# Substitutions in a minibinder against a YHS domain-containing protein

The target was a YHS domain-containing protein from Chitinophagaceae: MAVKTDSAKTKLKNLAFDSKTDLVCGMPVKAGVEDTAHYKGKVYGFCAKECKEEFLKDPQQYLTAK

The starting design was an 84-residue minibinder: SPEEELRALKAEASVILEEADKNGDVKKGIDALVKVVEAAAAMGNDVAIEWIDNVKKEKENPDEKMGRIMIKAGQKFLEIAIPS

The predicted pose of the binder on its target:
Amino acid sequence: MAVKTDSAKTKLKNLAFDSKTDLVCGMPVKAGVEDTAHYKGKVYGFCAKECKEEFLKDPQQYLTAK
Amino acid sequence: SPEEELRALKAEASVILEEADKNGDVKKGIDALVKVVEAAAAMGNDVAIEWIDNVKKEKENPDEKMGRIMIKAGQKFLEIAIPS
């Protein structure tokens, strides 16, 4: 069975992102992501590009979450 | 119907969030977002259920930068998590 395309959106929702939430706004990545970032060998999903842009300004702030 | 009420809240919140994004009325935008996320969560929307505490935390502890980001995240939530 080679039905791969219908899984792309579901894969993003259930993919092993290195966080199950957008680290900036807290929205679950299973809702869908608009953008992603690779940082130090890990992959993070974001609900909006503004969240990605904020994360990339200082990723460690969000990775050492309060 | 509860579905029609949620759809109306979604439409209302969409307008308020768009205005907040443009004019910087972050508090009004966050208040509207809490209302629609609460309504969606009450109807069993699992994204809303999991996200509502983050939205309420922003309302309780306002921050201008995070509030503007949450306005954008809220617009996305309306688009992808609430059925039309």
């Amino acid at each position: 069975m080679a039905v791969k395309t219908d899984s792309a959106k579901t894969k993003l929702k259930n993919l092993a992102f290195d966080s199950k939430t957008d680290l900036v706004c807290g929205m679950p990545v299973k809702a869908g992501v608009e953008d992603t970032a690779h940082y130090k060998g890990k992959v993070y999903g974001f609900c909006a590009k503004e969240c990605k842009e904020e994360f990339l300004k200082d990723p460690q702030q969000y990775l050492t979450a309060k | 119907s509860p579905e029609e009420e949620l759809r109306a809240l979604k439409a209302e919140a969409s307008v308020i969030l768009e205005e907040a994004d443009k004019n910087g009325d972050v508090k009004k935008g966050i208040d509207a977002l809490v209302k629609v996320v609460e309504a969606a969560a009450a109807m069993g929307n699992d994204v809303a259920i999991e996200w509502i505490d983050n939205v309420k935390k922003e309302k309780e502890n306002p921050d201008e930068k995070m509030g503007r980001i949450m306005i954008k995240a809220g617009q996305k939530f309306l688009e992808i998590a609430i059925p039309s």

The site centred on a target loop running from V24 to P28, flanked by K30, A31 and E34 and by the helical residues E50 and E54. The binder met it with helix 3, which lay against the loop and K30, and helix 4, which set nonpolar side chains on the loop and lysines beside the three glutamates. All structures and binding outcomes here were predicted, and none was measured.

1. The first design combined W51F in helix 3 with M66K in helix 4. W51 had hydrogen-bonded to the backbone of target C25 and rested on G26, M27 and P28, while M66 lay against target V24. The binder with both substitutions was predicted to fall far short of the start. F51 touched target C25 and M27 without the hydrogen bond, and K66 left V24 and only grazed target Q61 and Y62. Binder N54 picked up a bond to the C25 backbone, apparently too little compensation. Either substitution could have been responsible.

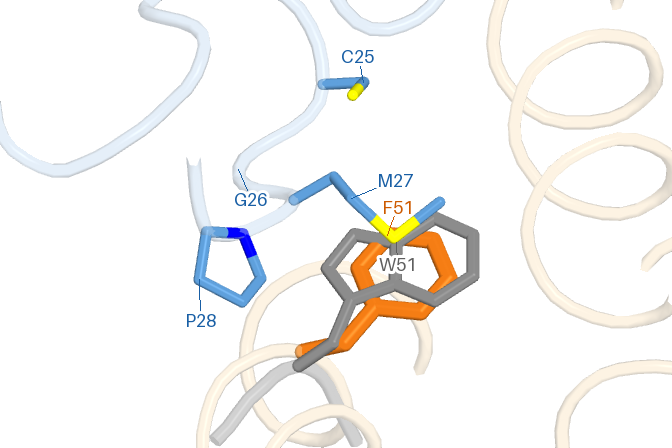
W51F beside target C25, G26, M27 and P28, with the old side chain gray, the new one orange and target residues blue. Each close-up shows one of several predicted models, with close polar atoms joined by dashes; a bond that most other predictions lack is treated as absent in the text.

2. K72A shortened a helix 4 lysine that had leaned on target E50 and formed a salt bridge with it. Introducing it left predicted binding about the same. Alanine still touched that glutamate, so the bridge probably contributed little, as is common for ion pairs exposed to water. The substitution was not kept.

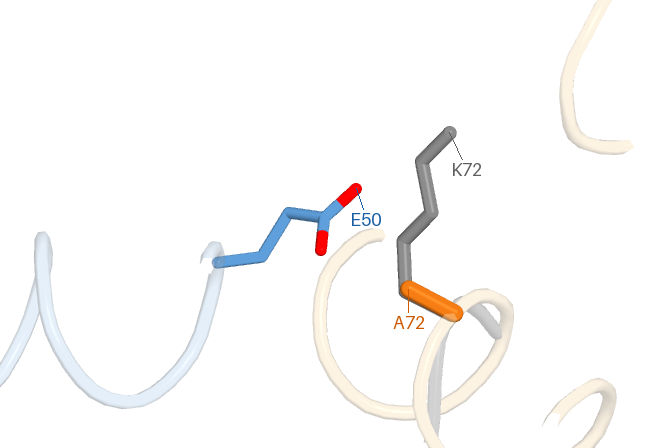
K72A beside target E50.

3. A73P replaced a helix 4 alanine that had sat against target C25. It appeared detrimental to modelled binding. Proline reached target C47, A48 and C51 as well as C25, but binder I69 lost target V24, binder M70 lost C25, and binder K72 lost its salt bridge. Proline cannot donate a helical hydrogen bond and may have unsettled the helix.

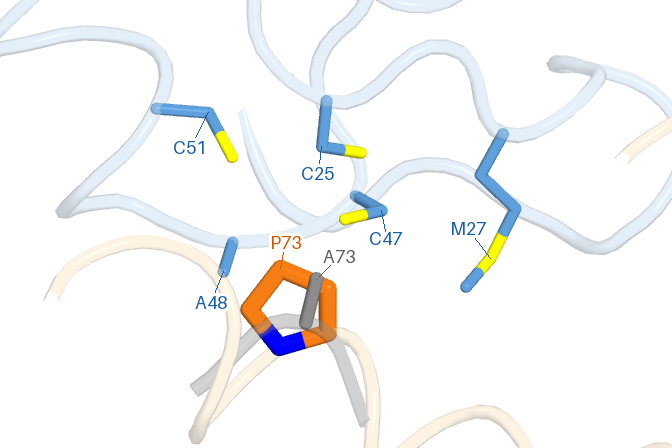
A73P among target C25, M27, C47, A48 and C51.

4. A73R came with K76H, altering both the alanine on target C25 and the helix 4 lysine paired with target E34. The computed consequence for complex formation was a large loss. R73 contacted target C25, C47, A48 and C51 and bridged to target E50, which binder K72 gave up. H76 lost E34 and merely brushed target M27 and C47, and binder W51 slipped off target P28. Crowding at 73, the missing bridge at 76, or both could explain this.

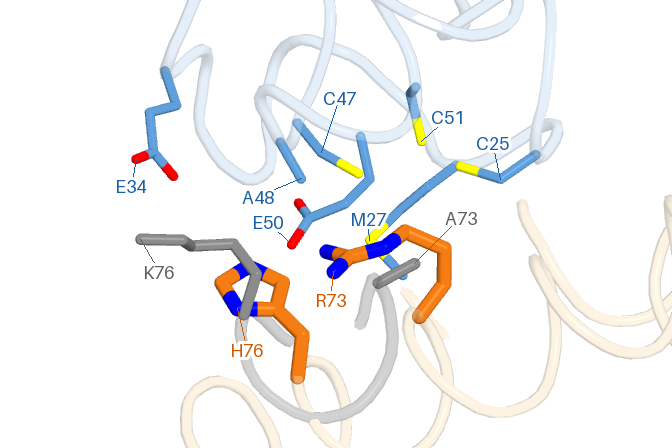
A73R and K76H with target C25, M27, E34, C47, A48, E50 and C51.

5. E58L in helix 3 and Q75R in helix 4 replaced residues with no lasting contact to the target. This variant was expected to bind about as tightly as the best design so far, and was set aside. Neither new side chain engaged the target, which probably explains the tolerance.

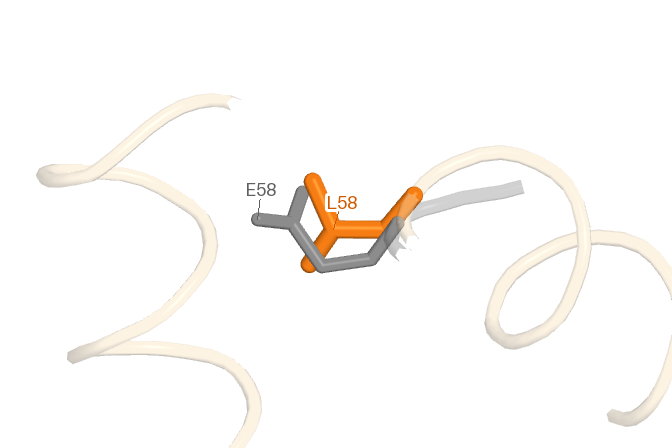
E58L, with no target residue near enough to be drawn.

6. W51M changed only the tryptophan that had bonded to target C25 and covered G26 through P28. Relative to the best design so far, it made a much poorer predicted binder. The complex could not be modelled with confidence, leaving no new contacts to read. Methionine, like phenylalanine, lacks the broad indole and its NH donor, suggesting that hydrophobicity alone was insufficient here.

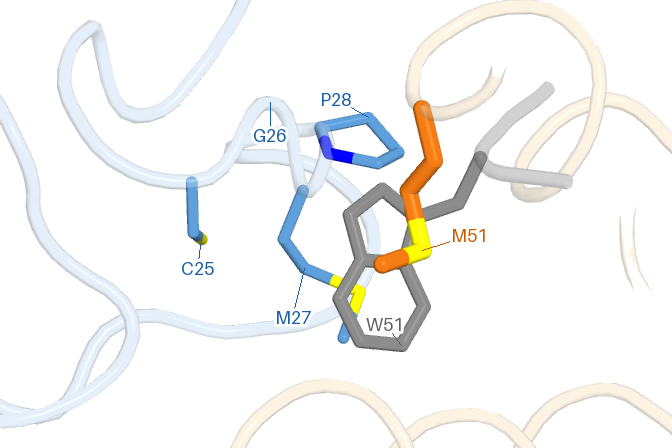
W51M beside target C25, G26, M27 and P28.

7. F77Y added a hydroxyl to a helix 4 ring that had only skimmed target M27. The binder with F77Y was predicted to roughly match the best design so far, and was not carried forward. Tyrosine made the same marginal contact, so its hydroxyl presumably found neither a useful partner nor an obstacle.

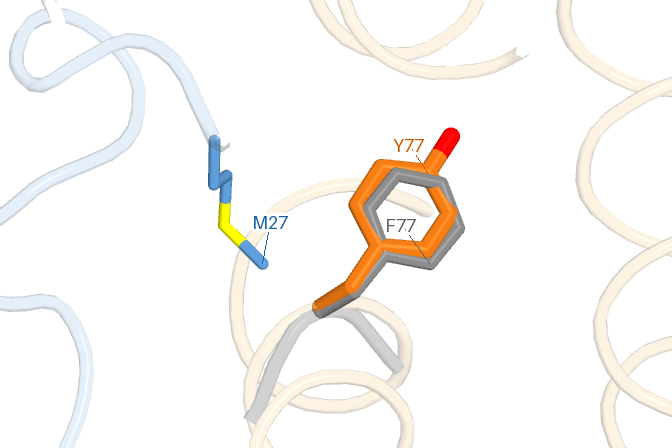
F77Y beside target M27.

8. I69R replaced the helix 4 isoleucine lying against target V24 and E54. Introducing it sharply lowered computed binding, and no reliable placement on the target emerged. Although arginine could in principle pair with E54, the compact nonpolar contact with V24 probably mattered more.

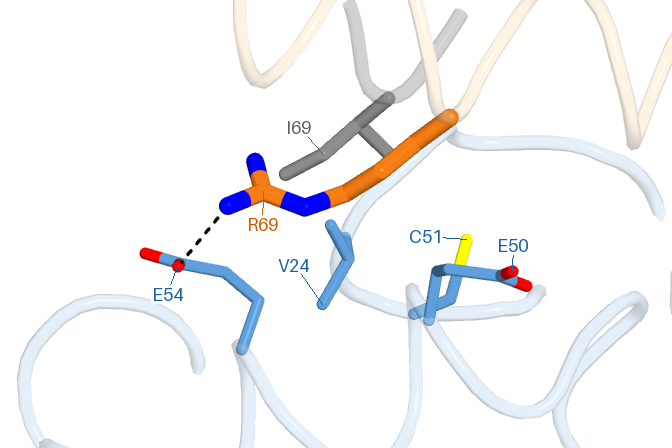
I69R with target V24, E50, C51 and E54.

9. E50F altered the binder's own E50, in helix 3, which had rested on target P28 and formed a salt bridge with target K30. It appeared harmful to predicted binding. Phenylalanine kept the P28 contact but could not pair with K30, and binder W51 lost its hold on P28. The cost may have come from the missing charge, the disturbed tryptophan, or both.

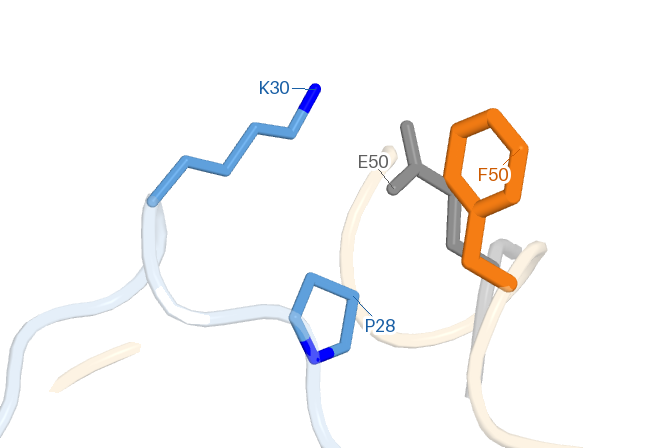
Binder E50F beside target P28 and K30.

10. I69A and K76V shortened two helix 4 side chains, one that had touched target V24 and E54 and one that had bridged to target E34. The predicted result was a large loss of binding. With no dependable model of the complex, reduced packing and the lost ion pair were both plausible causes and could not be separated.

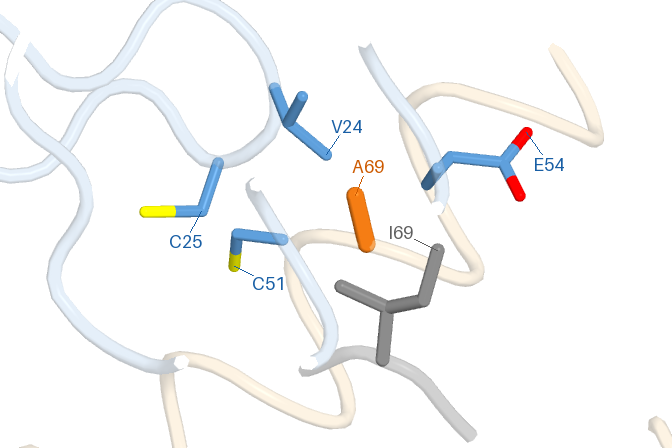
I69A with target V24, C25, C51 and E54.

11. K65L and K76L replaced two helix 4 lysines. K65 had lain against target E54 and paired with its charge, and K76 had paired with target E34. This variant was expected to bind far less tightly than the best design so far. L65 scarcely reached E54, L76 only grazed target C47 and A48, and binder N54 came off target G26. Losing two salt bridges with little packing in return was a likely cause, though their shares were unresolved.

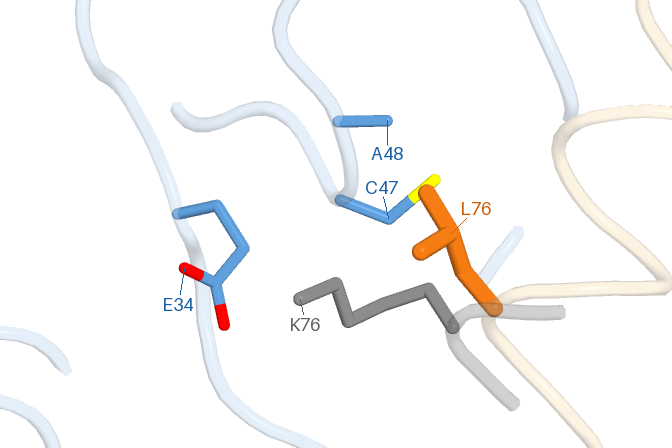
K76L with target E34, C47 and A48.

12. I80N put a polar amide near the end of helix 4, where isoleucine had contacted target A31. Relative to the best design so far, still the starting sequence, it made a better predicted binder and was carried forward. N80 hardly touched A31, but binder V47 gained a contact with target K30 and binder F77 settled onto target M27. Removing the branched side chain may have let these neighbours seat more closely.

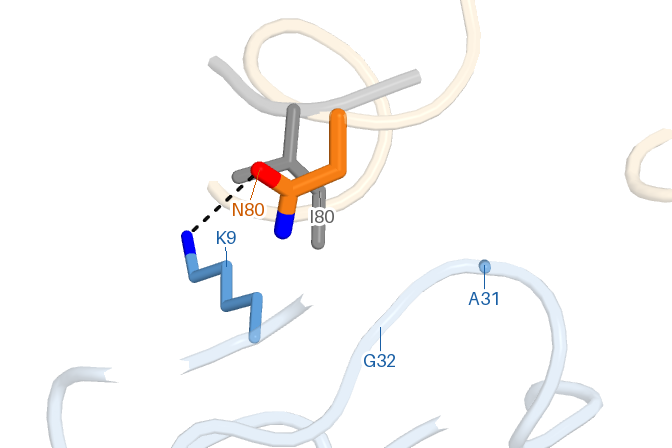
I80N with target K9, A31 and G32.

13. On the I80N background, K72H and A73D replaced the lysine paired with target E50 and the alanine against target C25. The binder with this pair was predicted to do far worse than the best design so far, and its bound position was uncertain. The earlier tolerance of K72A cast suspicion on the aspartate, which would bring a carboxylate into a tight space near target E50, but neither substitution was tested alone.

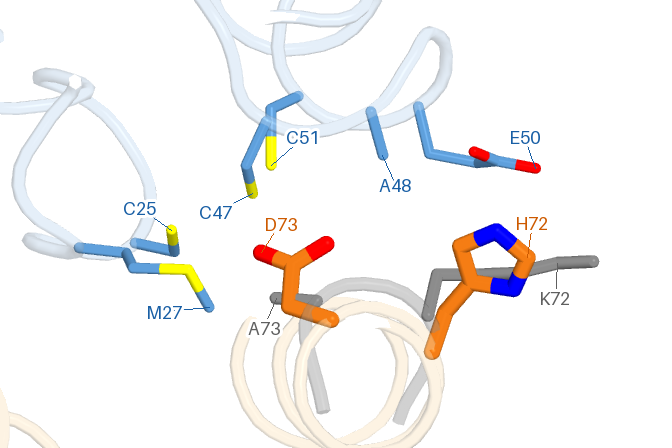
A73D and K72H with target C25, M27, C47, A48, E50 and C51.

14. I69E put an acid in place of the isoleucine on target V24 and E54. Introducing it greatly reduced predicted binding and yielded no trustworthy complex. Repulsion from E54 may have contributed, but since arginine had also fared badly, loss of the nonpolar fit was the simpler inference.

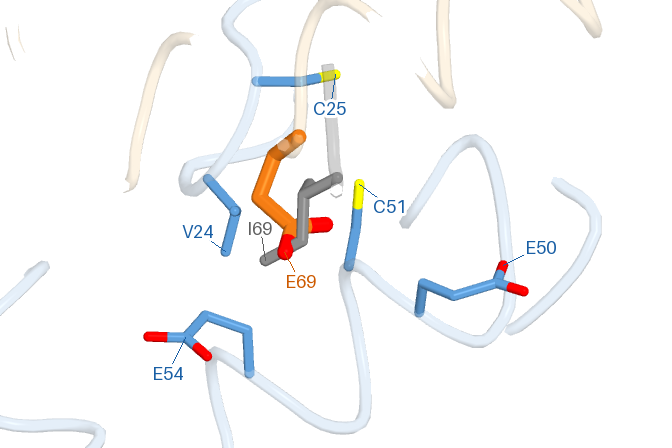
I69E with target V24, C25, E50, C51 and E54.

15. E18D, at a helix 1 position with no consistent target contact, accompanied A73P, at the alanine on target C25. The pair appeared detrimental to modelled binding. Proline touched target C25, C47 and C51, while binder M66 and I69 lost target V24 and binder K65 no longer lay against target E54. The resemblance to A73P alone suggested that proline had again unseated helix 4.

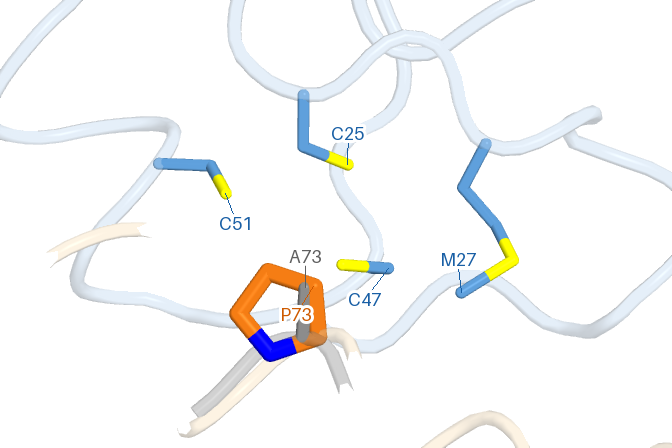
A73P with target C25, M27, C47 and C51.

16. K65I and K72I replaced the lysines that had contacted and formed salt bridges with target E54 and E50, respectively. The computed consequence for complex formation was a gain, and both were kept. I72 rested on target E50, whereas I65 only brushed E54. Isoleucine may suit the aliphatic stem of a glutamate, but the contacts did not really explain the gain, and neither substitution could be credited alone. That K65 could be spared here pointed tentatively to K76L as the costly change in design 11.

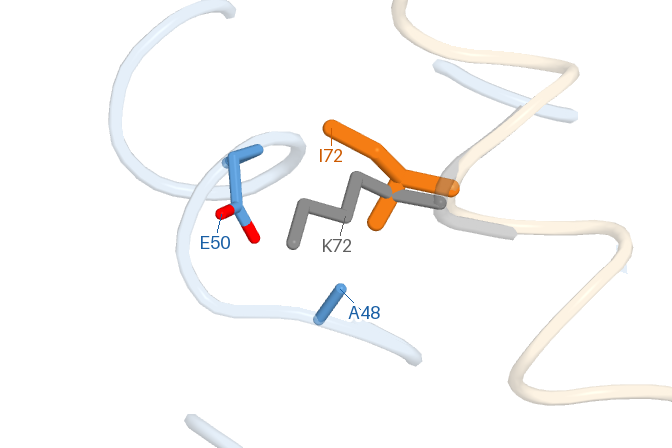
K72I beside target A48 and E50.

The best design overall carried K65I, K72I and I80N, had a confidently modelled interface, and was predicted to bind better than the start: SPEEELRALKAEASVILEEADKNGDVKKGIDALVKVVEAAAAMGNDVAIEWIDNVKKEKENPDEIMGRIMIIAGQKFLENAIPS

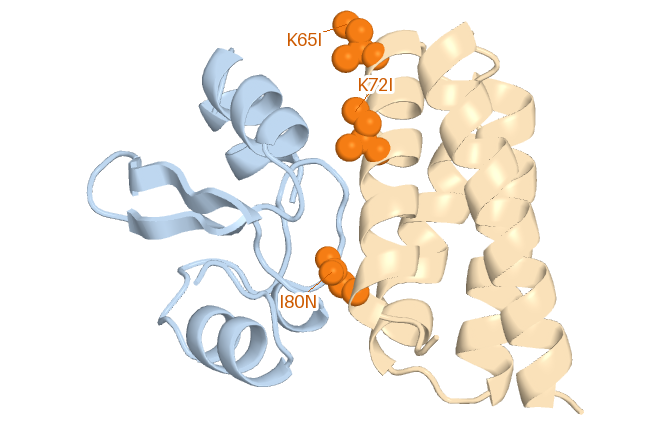
The whole final complex, with the target pale blue, the binder pale orange and the side chains of K65I, K72I and I80N as orange spheres.

The predictions favored a binder that fitted closely around the target's V24 to P28 loop. On helix 3, that meant tryptophan at 51, covering the loop and bonding to the backbone of target C25. On helix 4, it meant a nonpolar side chain such as isoleucine at 69, against target V24, and a small one such as alanine at 73, against C25. Binder V47, M66, M70 and F77 completed the nonpolar surface, although their individual contributions were not established.

Salt bridges were of unequal predicted value. Glutamate was preferred to phenylalanine at binder 50, where it joined binder D46 in pairing with target K30. Lysine at 76, facing target E34, seemed worth keeping, though it was only ever changed alongside another residue. The bridges to target E50 and E54 were dispensable, with isoleucines at binder 65 and 72 favored as a pair, and asparagine was preferred to isoleucine at 80. The predictions argued against replacing W51, placing either charge at 69, or putting proline, and probably bulk or charge, at 73, even where the new side chain touched more of the target.